Mutating a minibinder against bacterial Hsp70

Target, bacterial Hsp70: MNEIIIGIDLGTTNSEVAVVQDAHPVLIKNQDSVILPSYVGVDENGGLLVGEAARNQYAVYPERTVKSIKRLMGSGEQVEMAGKKYSPQEISAIILKSLKEIAEKQLKQKVAKAVITVPAYFSDVQRQATREAGEIAGLEVVKMINEPLLPLWPTKGMPMWARPLWSMTLAAAPLMSL

Starting binder: RSVNEILSAFFRRNPERREFLRRAVEEDYDAYAIAAYLARRALRLLDAGFSDEEIEFLLGLYIDRFIALYRALR

A model of the two together, with the target as the first chain:
Amino acid sequence: MNEIIIGIDLGTTNSEVAVVQDAHPVLIKNQDSVILPSYVGVDENGGLLVGEAARNQYAVYPERTVKSIKRLMGSGEQVEMAGKKYSPQEISAIILKSLKEIAEKQLKQKVAKAVITVPAYFSDVQRQATREAGEIAGLEVVKMINEPLLPLWPTKGMPMWARPLWSMTLAAAPLMSL
Amino acid sequence: RSVNEILSAFFRRNPERREFLRRAVEEDYDAYAIAAYLARRALRLLDAGFSDEEIEFLLGLYIDRFIALYRALR
């Protein structure tokens, strides 16, 4: 059988995993949700929490929980979780491993390769940290793709490169030139 | 309703775009990244309250841009 490649969006607030099935993209569900909150935590018994459970814990026990780790990728800073320090790539790897396992459960086969979406402004150091997080999670990151700028409100026939200019114009700025 | 239903319906209604993706994933890892990007964009638009029709229009713009770039790079 052909090797499955998953597509991961490791977001600041939420993460998602997708595959191509039947020649179109499909978002992988965890139970009834296609998102995994980008939260990692340690419960009262020392067990690892990822996603919704970690987000719920953050409201009560923020010192045992990490959110928004994407903001620290490549920084050299560490975060503290339940009295222990972790690198951003270690926290991101916990999220990536959870996404990998969610995908493997739904697909009923091993997954070893991923493409990951990153901001276009990510530096080489931030990209390397993302690749390292994949390696820790047991994923070969075969490609990183830049997130393009999204138009705020498209119009019929408007080229993609023109949409930010139209969005500024429609937002009430005076006539823009050039 | 659900993002996966919107994606499925879009590609079912757009057989040339579906065929492009089918062939591209056989040739290039970039096609997997494009597919994941389209799914992510559809999800974000749905969460932002765009209608199914608006999402399908935008998906068409996004994938047609990738098709144009893919052909230009050959």

All structures and binding effects here come from computation, not experiment.

1. The starting binder is the first template, the design to beat. What does A36V/F57E do to it? Result: The pair is computed to be favorable and becomes the template. The start has no reliable docked arrangement, whereas the mutant sets Val36, on helix 3, against target strand residues Gly7 and Ala18. Valine may fill the space over these small residues better than alanine. Glu57, on helix 4, only grazes target Met160.

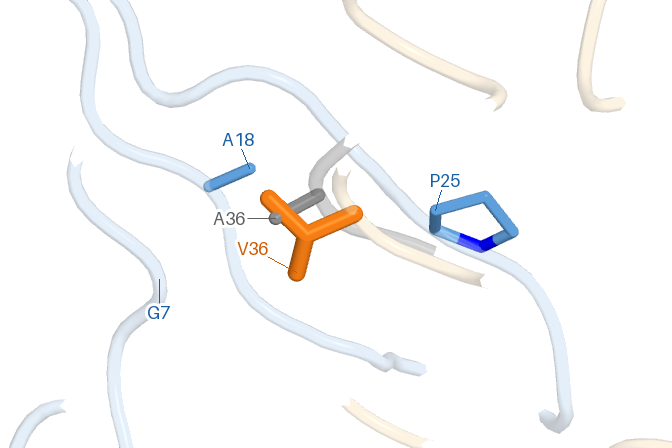
A36V near target Gly7, Ala18 and Pro25, with the old side chain gray, the new one orange and target residues blue. Each close-up shows one of several predicted models, with close polar atoms joined by dashes; the text goes by what most predictions agree on, which may be fewer bonds.

2. How does F11W/F66Q fare? Result: It is computed to be strongly unfavorable. Phe11, on helix 1, rests on target His24 and Pro25 in the template, but the mutant cannot be placed reliably. Tryptophan may be too large there. Phe66 has no lasting target contact, though making it polar could weaken the binder's fold.

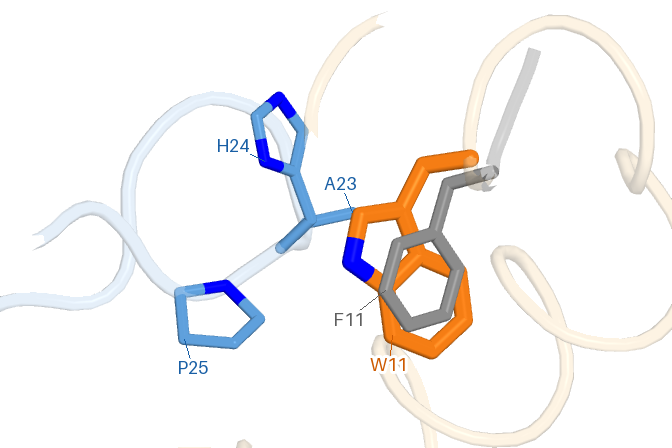
F11W with target Ala23, His24 and Pro25.

3. What follows from N4V/I34Y? Result: This mutant is also computed to be highly unfavorable. Its placement becomes uncertain. The template's Asn4 touches target Val26 and Leu27 and hydrogen-bonds to the Leu27 backbone, which a valine side chain cannot do. Tyrosine also adds bulk where Ile34 meets target Pro174.

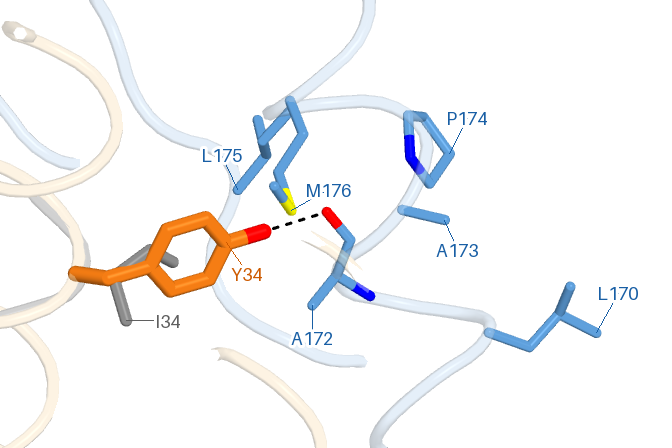
I34Y with target Leu170 and Ala172 through Met176.

4. What happens with E54Q/Y62E, both on helix 4? Result: The change is computed to be favorable, and both mutations are kept. The binder shifts. Gln54 reaches target Trp161, where Glu54 had no stable contact, and position 62 trades target Ser167 and Leu170 for Trp153. Binder Phe50 also moves onto Trp161, and Glu57 onto target Pro159. The gain may come from reseating the whole helix.

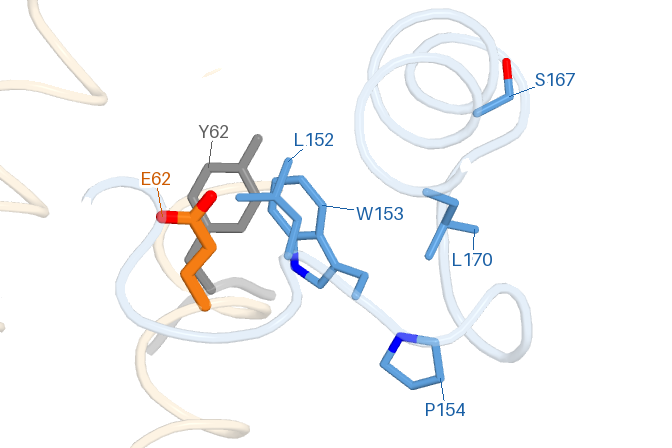
Y62E with target Leu152, Trp153, Pro154, Ser167 and Leu170.

5. How does Y32W/I34F, on helix 3, compare? Result: The substitutions are computed to be unfavorable. Tyr32 hydrogen-bonds to the backbone of target Ile5 and Val20 and lies against both, plus Val19. Trp32 loses those bonds and Val19, suggesting that a ring alone cannot replace tyrosine. Phe34 also gives up Ile34's contact with target Leu149.

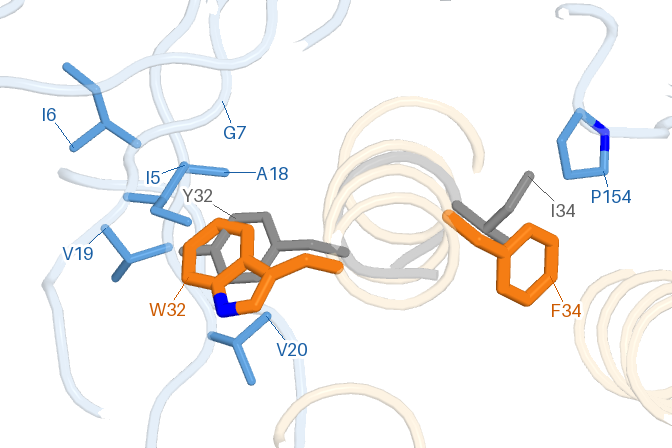
Y32W/I34F with target residues including Ile5, Val19, Val20 and Pro154.

6. What is the effect of V3A/E62R? Result: The effect is computed to be unfavorable. Ala3 hardly reaches target Leu27, which Val3 covers. Arg62 replaces Glu62's packing against target Trp153 with a hydrogen bond to the target's Leu149 backbone, and the binder moves. The new bond apparently does not repay the lost packing.

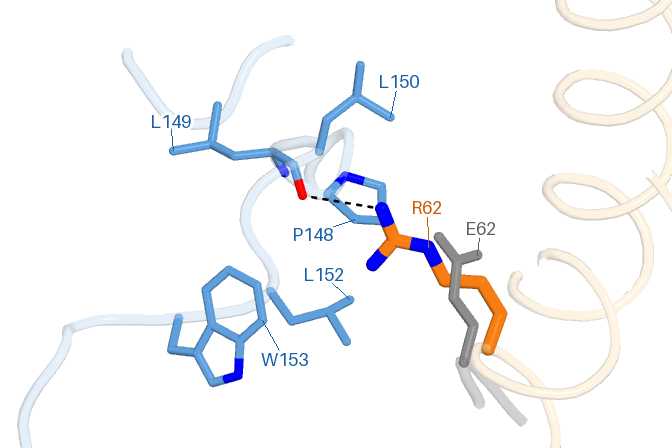
E62R with target Pro148, Leu149, Leu150, Leu152 and Trp153.

7. What about F11S/L69M? Result: Together they are computed to be unfavorable. Ser11 hydrogen-bonds to the backbone of target Ala23 but abandons His24 and Pro25, and binder Arg18 loses its bond to the target's Asp22 backbone. Position 69 has no persistent target contact either way. With mutant 2, this suggests that phenylalanine is a good size for position 11.

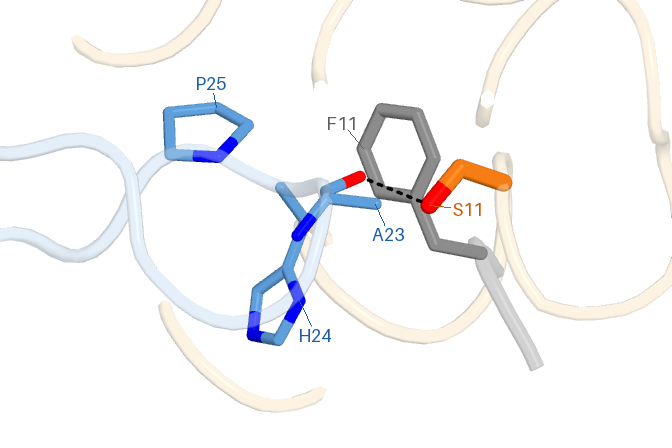
F11S with target Ala23, His24 and Pro25.

8. Where does F50L/E57F stand? Result: It is computed to be about neutral, so the template stays. Leu50, in a binder loop, keeps Phe50's contact with target Leu165 but loses Trp161. Phe57 picks up Trp161 while still meeting target Pro159, so the changes may offset each other. Phenylalanine's tolerated return also hints that Val36 mattered more in mutant 1.

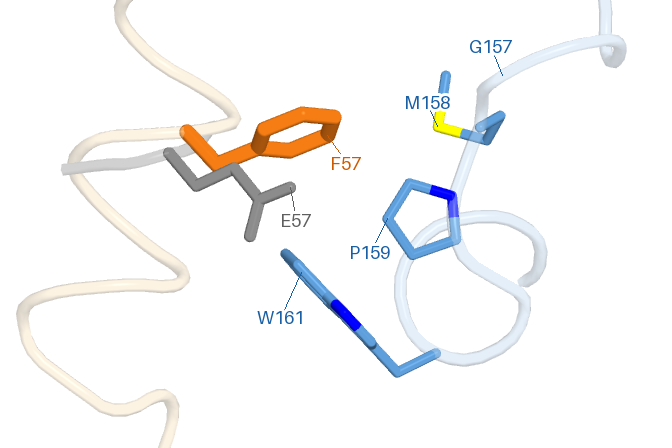
E57F with target Gly157, Met158, Pro159 and Trp161.

9. How does helix 4 respond to Q54E/L61I? Result: This combination is computed to be unfavorable. Glu54 loses Gln54's contact with target Trp161. Leu61 lies against target Trp153 and Pro159, but Ile61 merely brushes Trp166, and the binder shifts. Isoleucine branches closer to the backbone and may fit poorly, while the reversal at 54 agrees with mutant 4 in favoring the neutral amide.

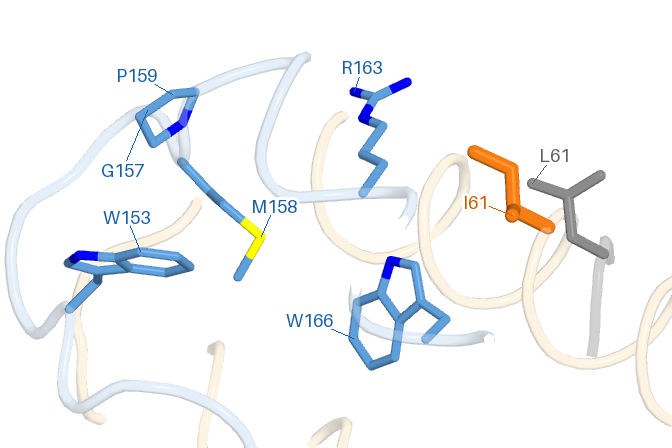
L61I with target residues including Trp153, Pro159 and Trp166.

10. What does A33M/L61K do? Result: It is computed to be severely unfavorable. No dependable complex emerges. The template's Ala33 sits against target Ile145, perhaps with no room for methionine, and Lys61 puts a charge where leucine meets the nonpolar Trp153 and Pro159 of the target. Either could be responsible.

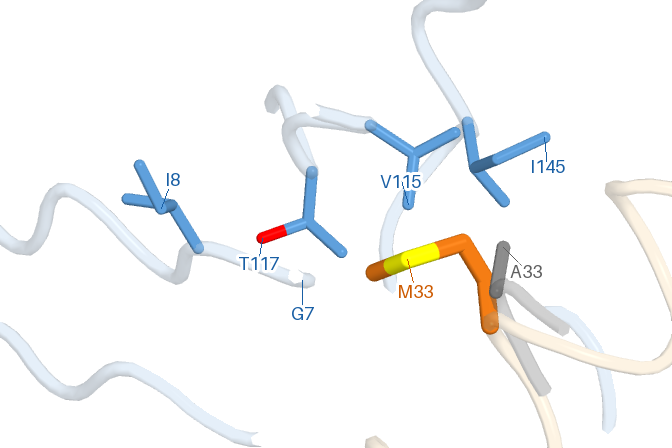
A33M with target Gly7, Ile8, Val115, Thr117 and Ile145.

11. What if the mutations are F50L/I63L? Result: This pairing is computed to be favorable and gives the next template. Leu50 now touches both Trp161 and Leu165 on a target helix, as Phe50 did, and binder Asn4 regains target Val26. Neither residue at 63 holds a target contact. Since F50L also appears in the neutral mutant 8, it cannot simply take the credit, and the contacts leave the gain largely unexplained.

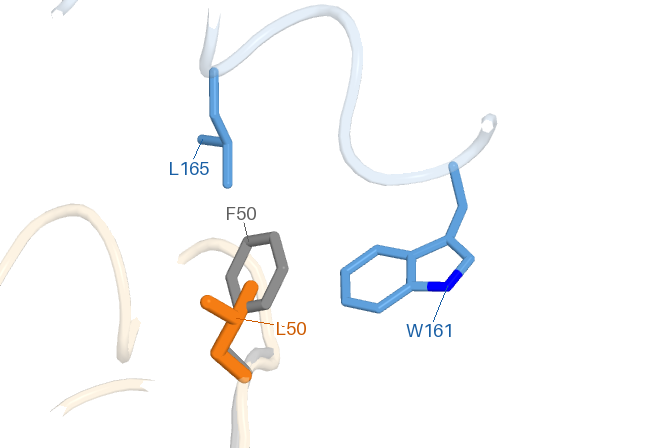
F50L with target Trp161 and Leu165, the old binder superimposed on the new pose.

12. How does A39Y/R65W turn out? Result: The mutant is computed to be very unfavorable. Its binding mode cannot be modelled with confidence. Ala39, on helix 3, nestles against target Pro25 and Leu27, where tyrosine would probably clash. Arg65 only skims target Pro151 and Leu152, though tryptophan there may contribute too.

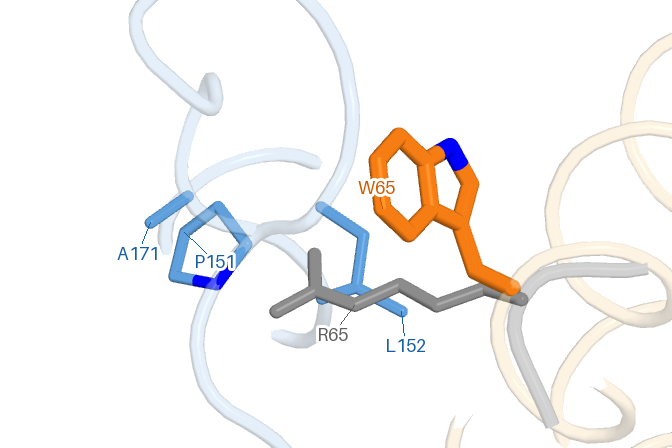
R65W with target Pro151, Leu152 and Ala171, the mutant superimposed on the earlier design's pose.

13. What comes of S8A/E26A? Result: Computed binding is essentially unchanged, and the template stands. Position 8 only grazes target His24 as serine or alanine, and position 26, on helix 2, stays clear of the target. Binder Arg40 loses its salt bridge to target Glu147 with no evident cost.

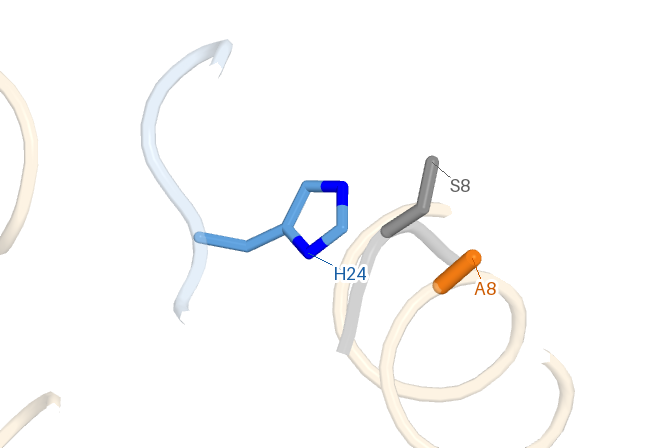
S8A with target His24.

14. And L21Q/D30Y? Result: These mutations are computed to be markedly unfavorable. Gln21 settles against target Ala23, which Leu21 hardly touches, and Tyr30 meets target Ile145. However, Asp30's salt bridge to target Lys143 is gone. That charge pair may be worth more than the added packing, although replacing leucine with a polar residue could also unsettle helix 2.

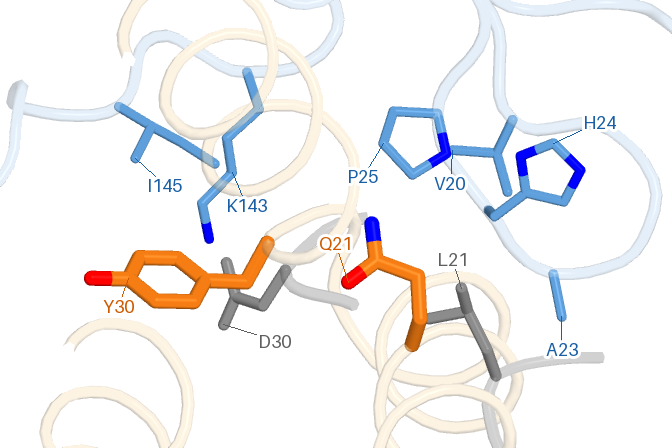
L21Q/D30Y with target residues including Ala23, Pro25, Lys143 and Ile145.

15. How does Y32D/R44Y compare? Result: The outcome is computed to be unfavorable. Asp32 touches target Ile5 and Val115 but lacks Tyr32's backbone hydrogen bonds, and binder Tyr29 lets go of target Ile5 and Val142. Tyr44 scarcely reaches target Asp9, with which Arg44 forms a salt bridge. Both mutations remove polar anchors, so the cost may be shared.

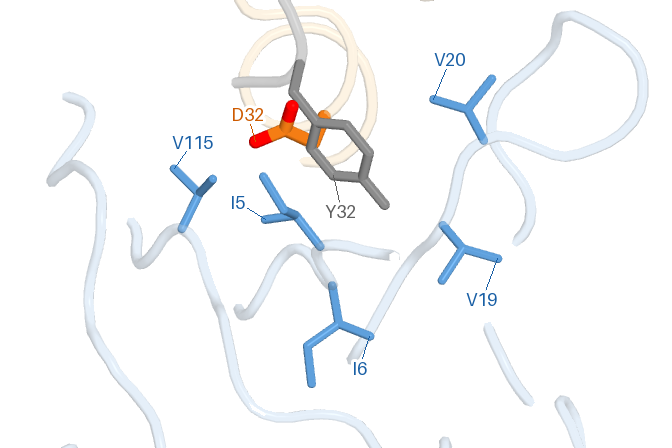
Y32D with target Ile5, Ile6, Val19, Val20 and Val115.

16. What does R40V/L45W do on helix 3? Result: It is computed to be favorable, and both mutations are retained. Val40 still packs against target Asp9 but gives up Arg40's salt bridges to Asp9 and Glu147. Position 45 has no sustained target contact before or after, and binder Ala35 gains target Pro25. With Arg44 still pairing with Asp9, a compact residue at 40 may let the helix seat better, but the contacts do not establish the cause.

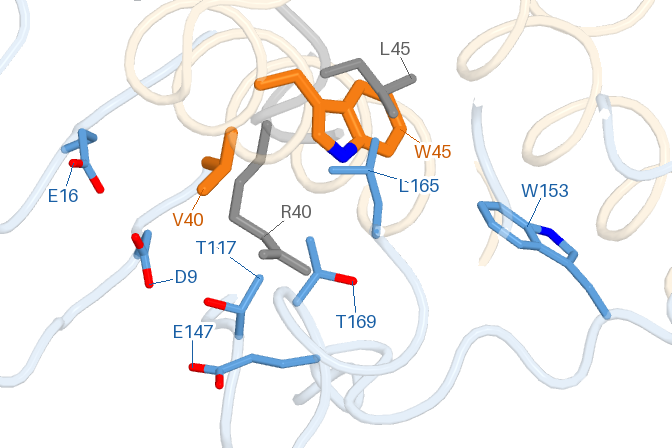
R40V/L45W with target residues including Asp9, Glu16, Glu147 and Trp153.

Mutant 16 is the best design overall. It carries A36V/R40V/L45W/F50L/E54Q/F57E/Y62E/I63L and is computed to be far more favorable than the start, with a confidently predicted interface.

Final binder: RSVNEILSAFFRRNPERREFLRRAVEEDYDAYAIAVYLAVRALRWLDAGLSDEQIEELLGLELDRFIALYRALR

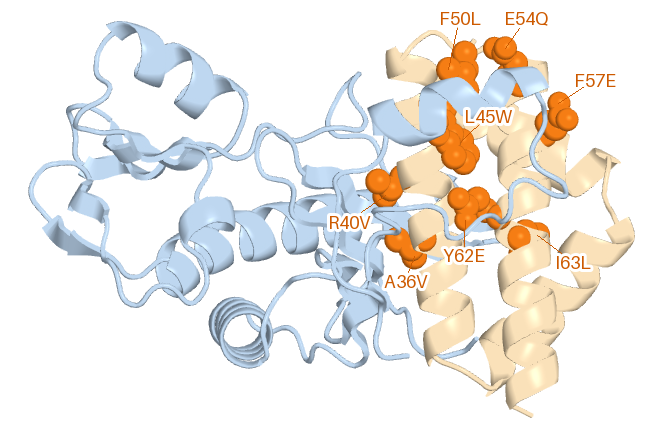
The final complex, with the target pale blue, the binder pale orange and side chains that differ from the start as orange spheres.

What does this target want? Because every mutant changes two positions, the preferences at single sites are inferences. Against the target's strands, the predictions favor a helix 3 with compact nonpolar side chains: Ala33 on Val115 and Ile145, Val36 on Gly7 and Val115, Ala39 on Pro25 and Leu27, and Val40 on Asp9. Around these, they favor binder Tyr32 bonding to the target's Ile5 and Val20 backbone, acidic Asp30 facing target Lys143, and basic Arg44 facing target Asp9. On helix 1, they favor Val3 and the Asn4 amide at target Leu27, and the Phe11 ring on target His24 and Pro25.

The other patch centers on two target tryptophans. Binder Leu50, Gln54, Glu57 and Leu58 gather on Trp161, while Leu58, Leu61, Glu62 and Arg65 cover Trp153. Here the predictions favor a neutral amide at 54, leucine at 61, and glutamate over tyrosine or arginine at 62. They argue against bulky residues at 33 and 39, aromatics at 34, isoleucine or lysine at 61, resizing Phe11, and giving up the polar anchors at 4, 30, 32 and 44.